Target, the ATP synthase epsilon chain from Verrucomicrobiota (possibly a single domain of it): MQIKIITPEGLAFESKVETVVLPTDLGETGILPGHIPLTSVLVPGDVQVYKCGGVEHVAVDKGFFRVKGDVISVLTEAAIDVKAIDLGVIAEARAKAEASLEKAQRDPGFDPDELERLEAIIRFNINQQLIKSKLK

Starting design, a 91-residue minibinder: GRARLTIRFDEDEIVTIDDVDADELLDRDDVRVEARIDGDADFRLRVIRARLLSDDDDDGRERVLLVEVEIETRLGRPTRFRWFATLTLDQ

Here is the predicted structure of the unmutated complex.
């Protein structure tokens, strides 16, 4: 069985796997080899990738996933291998985005698309911090 | 000749919507361009908004857009996320 995690910038993670646990709007969903076809909503969270060498974790944002045959395709706004997370960098990025969002909330002429971008940055950085703290 | 909207999620996950009015797509803030992903009658994909990111100056036929996509399944709540898309003006 194979998983691919894709973002707008391209392929973020790919591996052969034994089992995957995905964060969905209906709770955590486990996918085993031979799972029936499935398309579902992905929520921000942790994709758990079980393989011979242990468990790998990928932080993901909003999107969807598809199970078709032996391939799981995860399509998400953002993804990062938890081993690659730098807590200092994401805390700084989060603080900057929060400051910009606070200013934007006081400005009635602020671009709504920029508000969504800032909210997405904050959401994904909070998710990364949460996952990293749980895995220590 | 109409425009074609292409959303490439992956090599095997490409959504194409033909006969798109390019001016309406880019000028409206409430666009409803719908497609289905193959093999799932309970799954809907809609483009809600689109914004021009760049023109391809080669022959002016392709434009890169930032799109807001809405995914709806039978059991879940609709979710919205952003992706890149290509608008092809000559079919």
């Amino acid at each position: 069985m194979q998983i691919k995690i894709i973002t707008p910038e391209g392929l973020a993670f790919e591996s052969k796997v034994e089992t995957v646990v995905l964060p969905t709007d209906l709770g955590e969903t486990g996918i085993l080899p031979g799972h029936i076809p499935l398309t579902s909503v992905l929520v921000p969270g942790d994709v758990q990738v079980y393989k011979c060498g242990g468990v790998e974790h990928v932080a993901v944002d909003k999107g969807f996933f598809r199970v078709k045959g032996d391939v799981i395709s995860v399509l998400t706004e953002a993804a990062i291998d938890v081993k690659a997370i730098d807590l200092g960098v994401i805390a700084e990025a989060r603080a900057k985005a929060e400051a910009s969002l606070e200013k934007a909330q006081r400005d009635p002429g602020f671009d709504p698309d920029e508000l969504e971008r800032l909210e997405a940055i904050i959401r994904f950085n909070i998710n990364q911090q949460l996952i990293k703290s749980k895995l220590k | 000749g109409r425009a074609r909207l292409t959303i490439r999620f992956d090599e095997d996950e490409i959504v194409t919507i033909d006969d798109v009015d390019a001016d309406e797509l880019l000028d409206r803030d409430d666009v409803r361009v719908e497609a289905r992903i193959d093999g799932d009658a309970d799954f809907r994909l809609r483009v809600i908004r689109a914004r021009l990111l760049s023109d391809d100056d080669d022959d002016g036929r392709e434009r890169v857009l930032l799109v807001e996509v809405e995914i709806e399944t039978r059991l879940g709540r609709p979710t919205r996320f952003r992706w890149f898309a290509t608008l092809t003006l000559d079919q």

The binder's strands lie against a hydrophobic patch formed by the target's I6, P8, F64 and L75. Nearby, the target presents basic K4, R66 and K68, and acidic E77, D111, D113 and E116. Every structure and outcome here is computed, with no affinity measured.

Each variant adds substitutions to the current lead, initially the starting design, and is compared with it. Substituted residues always belong to the binder.

## Variant 1

Problem: Can D40→S with I71→Y out-bind the current lead?

Solution: No, it is predicted to fall far short, with no reliable binding pose. In the lead, loop residue D40 hydrogen-bonds to target T39, and I71 on strand 5 rests against target F64. Serine may be too short, or tyrosine too bulky.

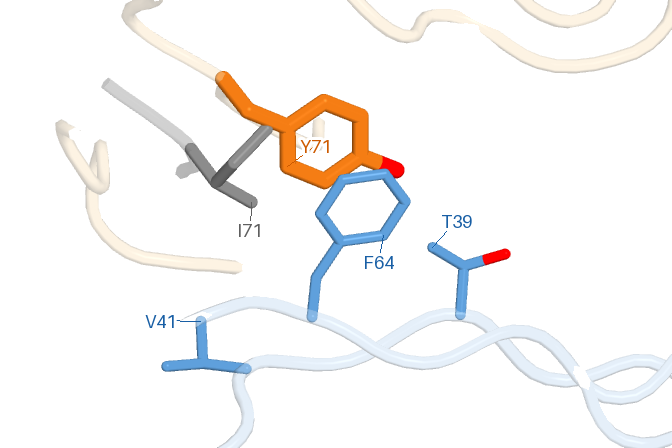
I71→Y near target T39, V41 and F64, with the old side chain gray, the new one orange and target residues blue. The close-ups each come from a single predicted structure, whose polar contacts are dashed; the text goes by what most predictions agree on, which may be fewer bonds.

## Variant 2

Problem: Do D10→K, E13→R and D40→M improve binding?

Solution: No, predicted binding declines sharply, and no dependable pose emerges. D10 on strand 1 forms a salt bridge with target K4, as E13 on strand 2 does with target R66 and K68. Reversing these charges probably turns attraction into repulsion, and methionine cannot supply D40's hydrogen bond.

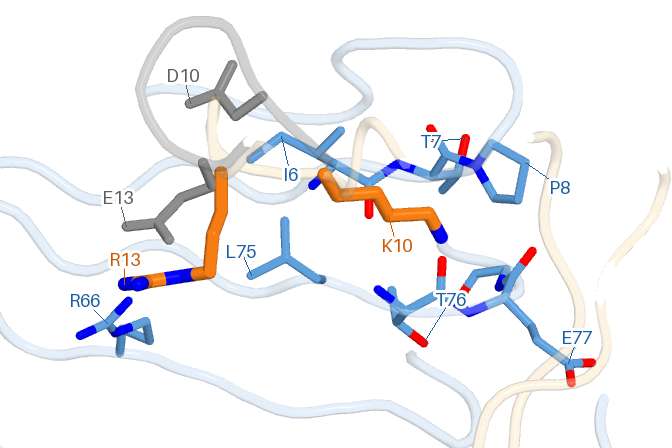
D10→K and E13→R laid onto the lead's pose, near target I6, R66 and L75.

## Variant 3

Problem: Briefly, what do T73→I, R77→N and R82→K do to binding?

Solution: They severely impair it in the prediction, leaving the pose uncertain. T73 on strand 5 touches target S40, while on strand 6, R77's backbone bonds to target D25 and R82 pairs with target E77. Lysine keeps the charge but may not reproduce arginine's reach and bonding geometry.

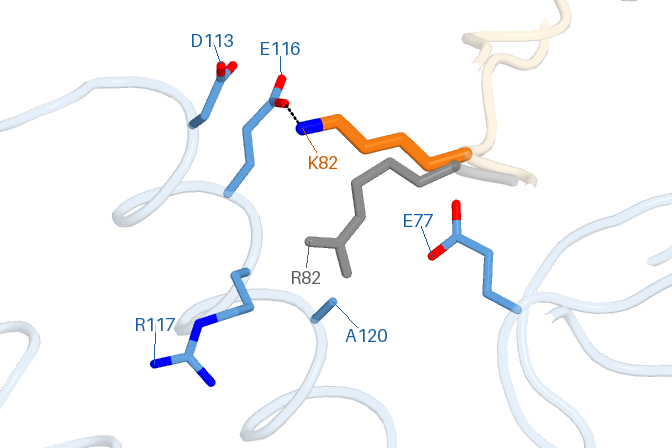
R82→K near target E77, E116 and R117.

## Variant 4

Problem: Can R8→P, E13→F and I37→P beat the current lead?

Solution: No, modelled binding is much weaker. P8 on binder strand 1 only grazes target I6, F13 trades its salt bridges for target L75, and P37 on strand 3 loses target F64 and R66. The pose shifts, plausibly because proline, lacking a backbone NH, disrupts strands.

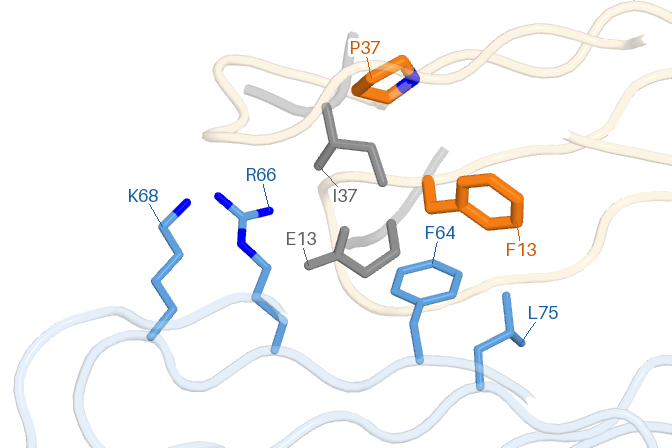
E13→F and I37→P near target F64, R66, K68 and L75.

## Variant 5

Problem: Is binding better with R49→Y, F81→R and R82→M?

Solution: No, it is predicted to be far worse, without a trustworthy pose. R49 on strand 4 and R82 give up the charges that pair with target D113, E116 and E77. On strand 6, arginine replaces the F81 ring that nestles among target K62, G63, F64 and E77, probably a poor exchange.

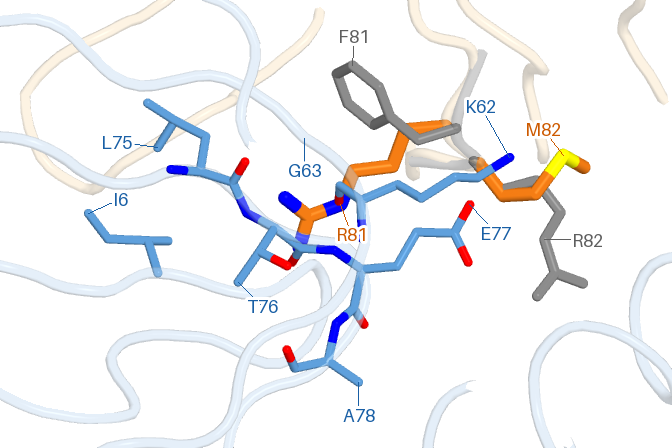
F81→R and R82→M laid onto the lead's pose, near target K62, G63 and E77.

## Variant 6

Problem: What is the effect of F9→E, F81→H and F84→L?

Solution: Predicted binding drops steeply, with no clear pose. F9 on strand 1 covers target F64 and L75, and F84 on strand 6 meets target P8. Burying glutamate in that greasy patch is likely costly, and the other replacements offer less hydrophobic surface.

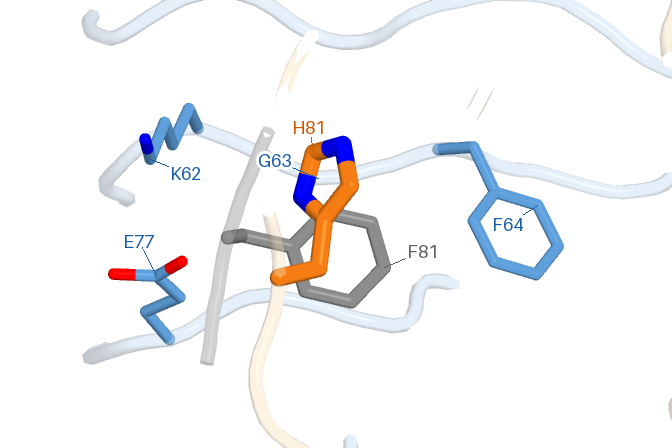
F81→H among target K62, G63, F64 and E77.

## Variant 7

Problem: Can E13→D, G76→H and R77→K out-bind the current lead?

Solution: No, they tie in the prediction. D13 keeps the salt bridges, and K77 keeps the backbone bond to target D25. On strand 6, H76 hydrogen-bonds to target D25 and S40, where glycine made only glancing contact. These extra contacts bring no net gain.

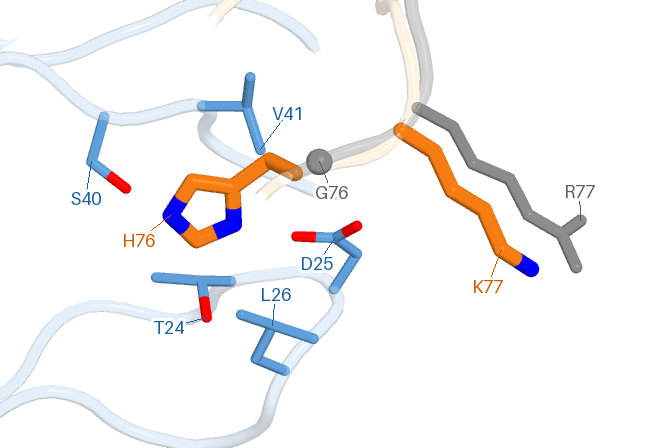
G76→H and R77→K near target D25, L26, S40 and V41.

## Variant 8

Problem: Does binding improve with F9→L, D40→Y and R80→N?

Solution: No, modelled binding declines. L9 still reaches target L75 but loses F64, and Y40 leans on target K68 instead of bonding to T39. N80 on strand 6 preserves the backbone bond to target K62, so the other substitutions are likelier causes.

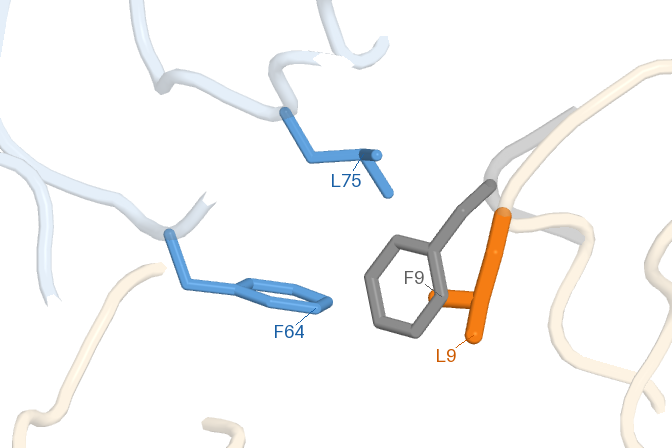
F9→L beside target F64 and L75.

## Variant 9

Problem: In short, how do I37→T, F43→D and E68→N affect binding?

Solution: They are predicted to impair it. T37 and D43 (strand 4) hydrogen-bond to target R66 and T39 respectively, but both abandon target F64. N68 on strand 5 replaces a like-charge encounter with target E116 with a hydrogen bond. The lost hydrophobic cover seems to outweigh these polar gains.

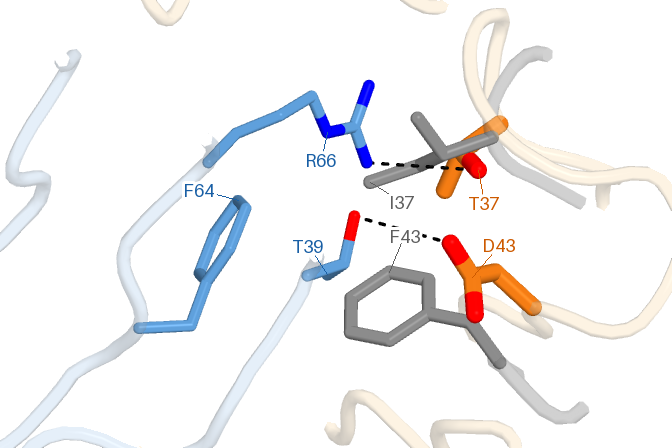
F43→D and I37→T near target T39, F64 and R66.

## Variant 10

Problem: Can E13→K, E68→D and R82→N outdo the current lead?

Solution: No, predicted binding falls far short, and the pose is unresolved. K13 would face the target's positive R66 and K68, D68 remains acidic near target E116, and N82 cannot form a salt bridge with target E77. All may contribute.

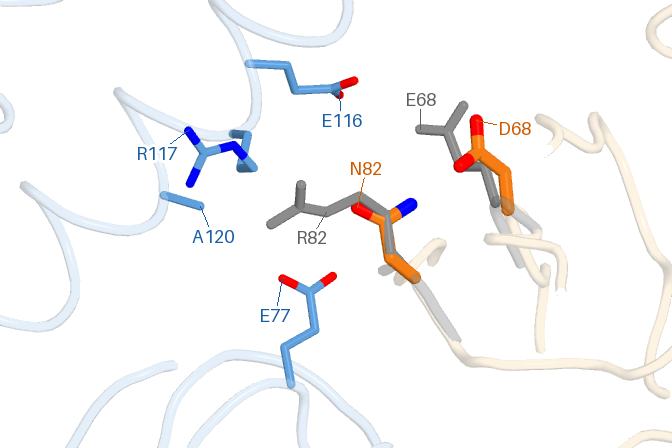
R82→N and E68→D near target E77, E116 and R117.

## Variant 11

Problem: Do R51→K, T73→L and F81→W strengthen binding?

Solution: No, computed binding is much worse, with no convincing pose. R51 on strand 4 pairs with target D111 and D113, which lysine may reach less well. Leucine and tryptophan add bulk and could crowd target S40 and F64.

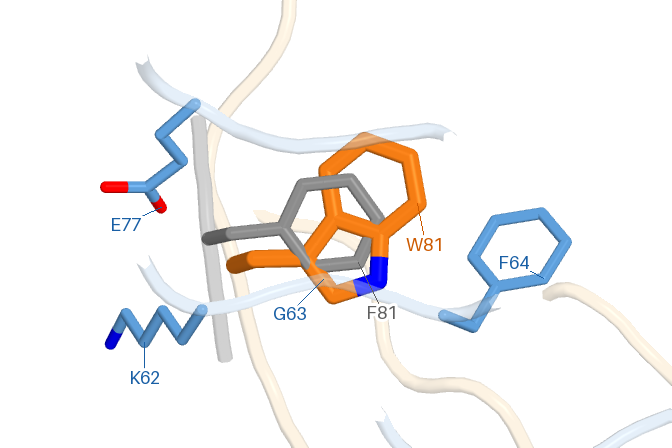
F81→W among target K62, G63, F64 and E77.

## Variant 12

Problem: Briefly, what comes of E13→L, R49→K and W83→Y?

Solution: A large loss in predicted binding. K49 keeps its salt bridges, while L13 exchanges its own for packing on target F64, R66 and L75. On strand 6, Y83 holds target T7 and P8 but loses tryptophan's contacts with I6, L75 and T76. The smaller ring probably underfills this spot.

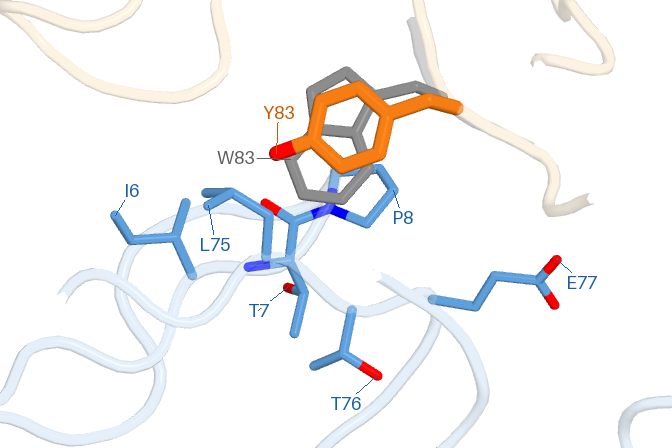
W83→Y near target I6, T7, P8, L75 and T76.

## Variant 13

Problem: Can D27→N with F84→Y out-bind the current lead?

Solution: Yes, the prediction says it can, and both substitutions carry forward. Y84 keeps its ring on target P8 and adds a hydrogen bond to target E9. That is the visible gain, although position 27 in helix 1, with no steady contact before or after, could act indirectly.

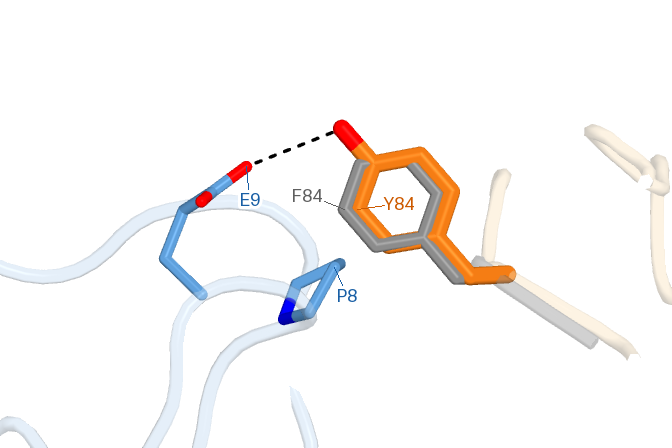
F84→Y beside target P8 and E9.

## Variant 14

Problem: Is binding improved by F9→Y, R49→K and R51→E?

Solution: No, it is predicted to decline sharply. The pose shifts, moving Y9 from the target's F64 and L75 to its I6, G10 and L11. Both K49 and E51 lose their hold on the acidic patch, where target D113 would likely repel glutamate.

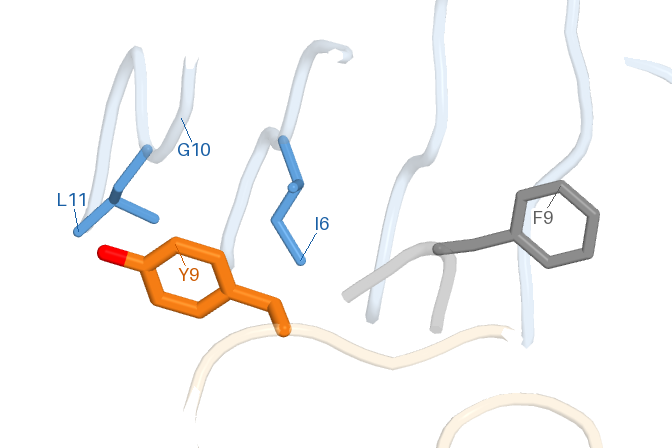
F9→Y near target I6, G10 and L11, with the old binder laid onto the new pose.

## Variant 15

Problem: What do E68→W, P78→T and T79→V do to binding?

Solution: They improve it in the model, giving a new lead. E68 has no steady contact in the outgoing lead, whereas W68 lies against target D113 and E116 and hydrogen-bonds to the latter. On strand 6, T78 brushes target V41, and V79 extends its packing from V41 to G63. The added packing plausibly outweighs lost bonds from binder R49 and R77.

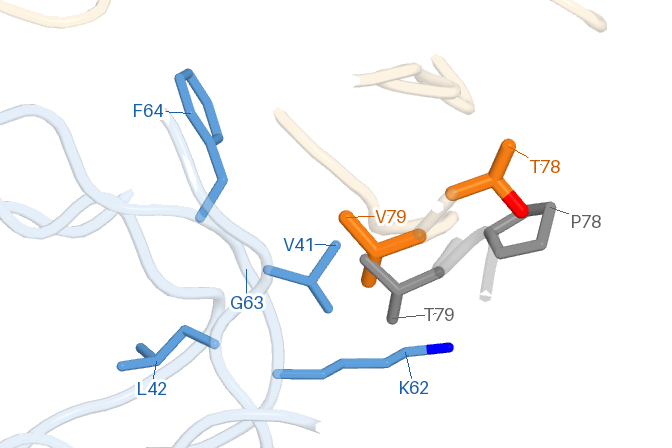
T79→V and P78→T near target V41, K62 and G63.

## Variant 16

Problem: Can V31→P, S54→M and R74→P beat the current lead?

Solution: Yes, predicted binding is stronger, and all three are kept. Positions 31 (loop) and 54 (strand 4) still make no steady contact, and P74 (loop) only skims target T39. Elsewhere, binder D40 and A41 gain target K68, and D42 gains a backbone bond to T39. Prolines may stiffen the loops, but the direct contacts explain little.

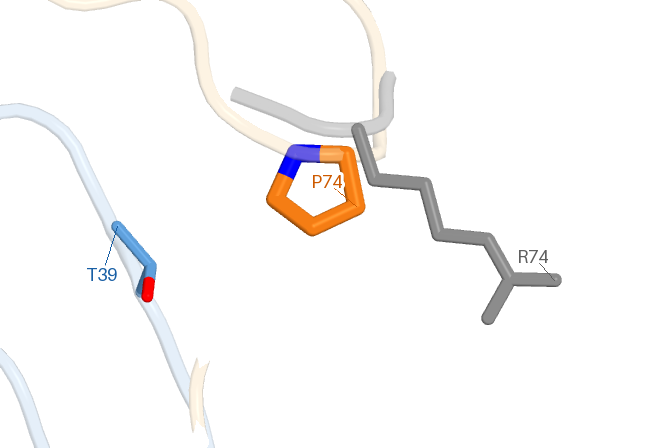
R74→P beside target T39.

## Variant 17

Problem: Does binding improve with D10→W, F43→W and V79→N?

Solution: No, modelled binding deteriorates greatly. W10 gains target L11 but forfeits the K4 salt bridge, W43 trades target R66 for T39, and N79 bonds to the backbone of target L42 and G63. Binder F9 loses target F64, suggesting that the larger rings disturb the central packing.

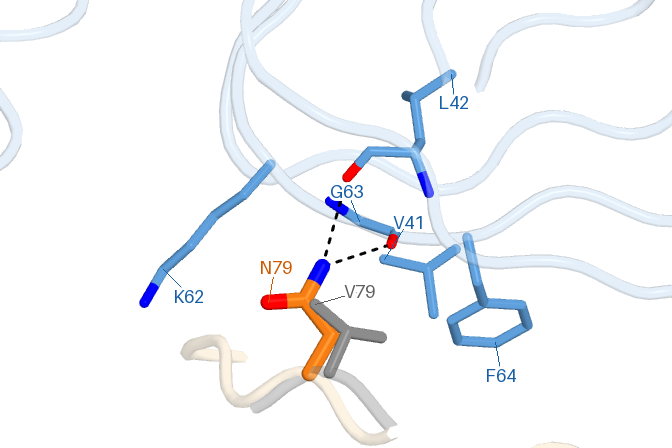
V79→N near target V41, L42 and G63.

## Variant 18

Problem: In brief, how do E13→F, T73→V and Y84→N affect binding?

Solution: Essentially no effect is predicted. F13 swaps its salt bridges for packing on target F64, R66 and L75. V73 keeps target T39 but drops S40, and N84 loses the bond to target E9 and most contact with P8. Gains may offset losses, but neither E13 nor Y84 appears indispensable.

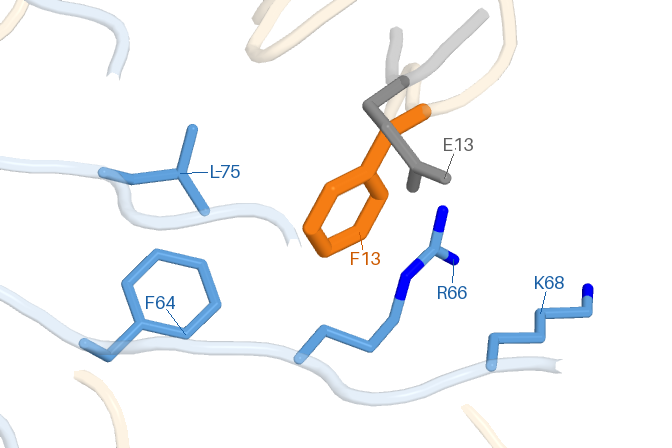
E13→F near target F64, R66, K68 and L75.

## Variant 19

Problem: Can D42→A with F81→R out-bind the current lead?

Solution: No, it is predicted to bind far worse, with no reliable pose. Loop residue D42 bonds to target T39 through its backbone, which alanine could also do. That points to F81→R, which puts a charge beside target K62 and removes the ring from F64.

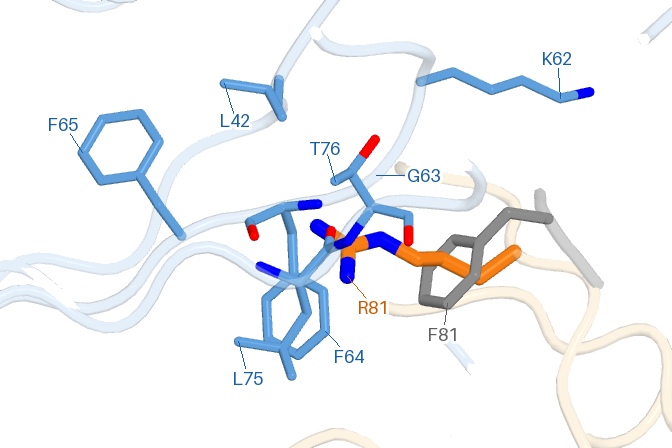
F81→R laid onto the lead's pose, near target K62, G63 and F64.

## The final design

The overall best is variant 16, with a confidently modelled interface and far better predicted binding than the start. It carries D27→N, V31→P, S54→M, E68→W, R74→P, P78→T, T79→V and F84→Y.

Final sequence: GRARLTIRFDEDEIVTIDDVDADELLNRDDPRVEARIDGDADFRLRVIRARLLMDDDDDGRERVLLVWVEIETPLGRTVRFRWYATLTLDQ

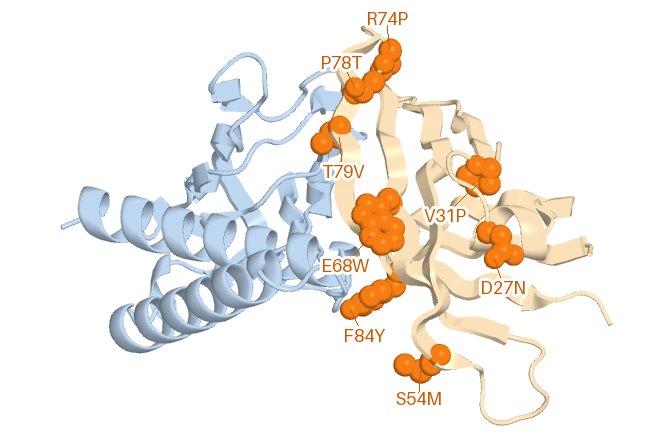
The final complex, with the target pale blue, the binder pale orange and the side chains that differ from the start as orange spheres.

## What this target wants

Substitutions always come in groups here, so individual preferences are inferences. The predictions favor an aromatic center: binder F9, F43 and F81 around target F64, and W83 across target I6, P8 and L75. Every variant altering one of these fares worse, even with another aromatic ring.

Around that center, they favor arginine at binder positions 49, 51 and 82, facing the target's D111, D113 and E77, and aspartate at 10, facing target K4. Binder position 13 tolerates an acid or, in one setting, phenylalanine. At the edges, binder W68, V79 and Y84 accompany predicted gains, as do loop prolines.

The predictions argue against positive charges facing the target's basic residues, prolines introduced into strands, and trading hydrophobic cover on target F64 for extra hydrogen bonds.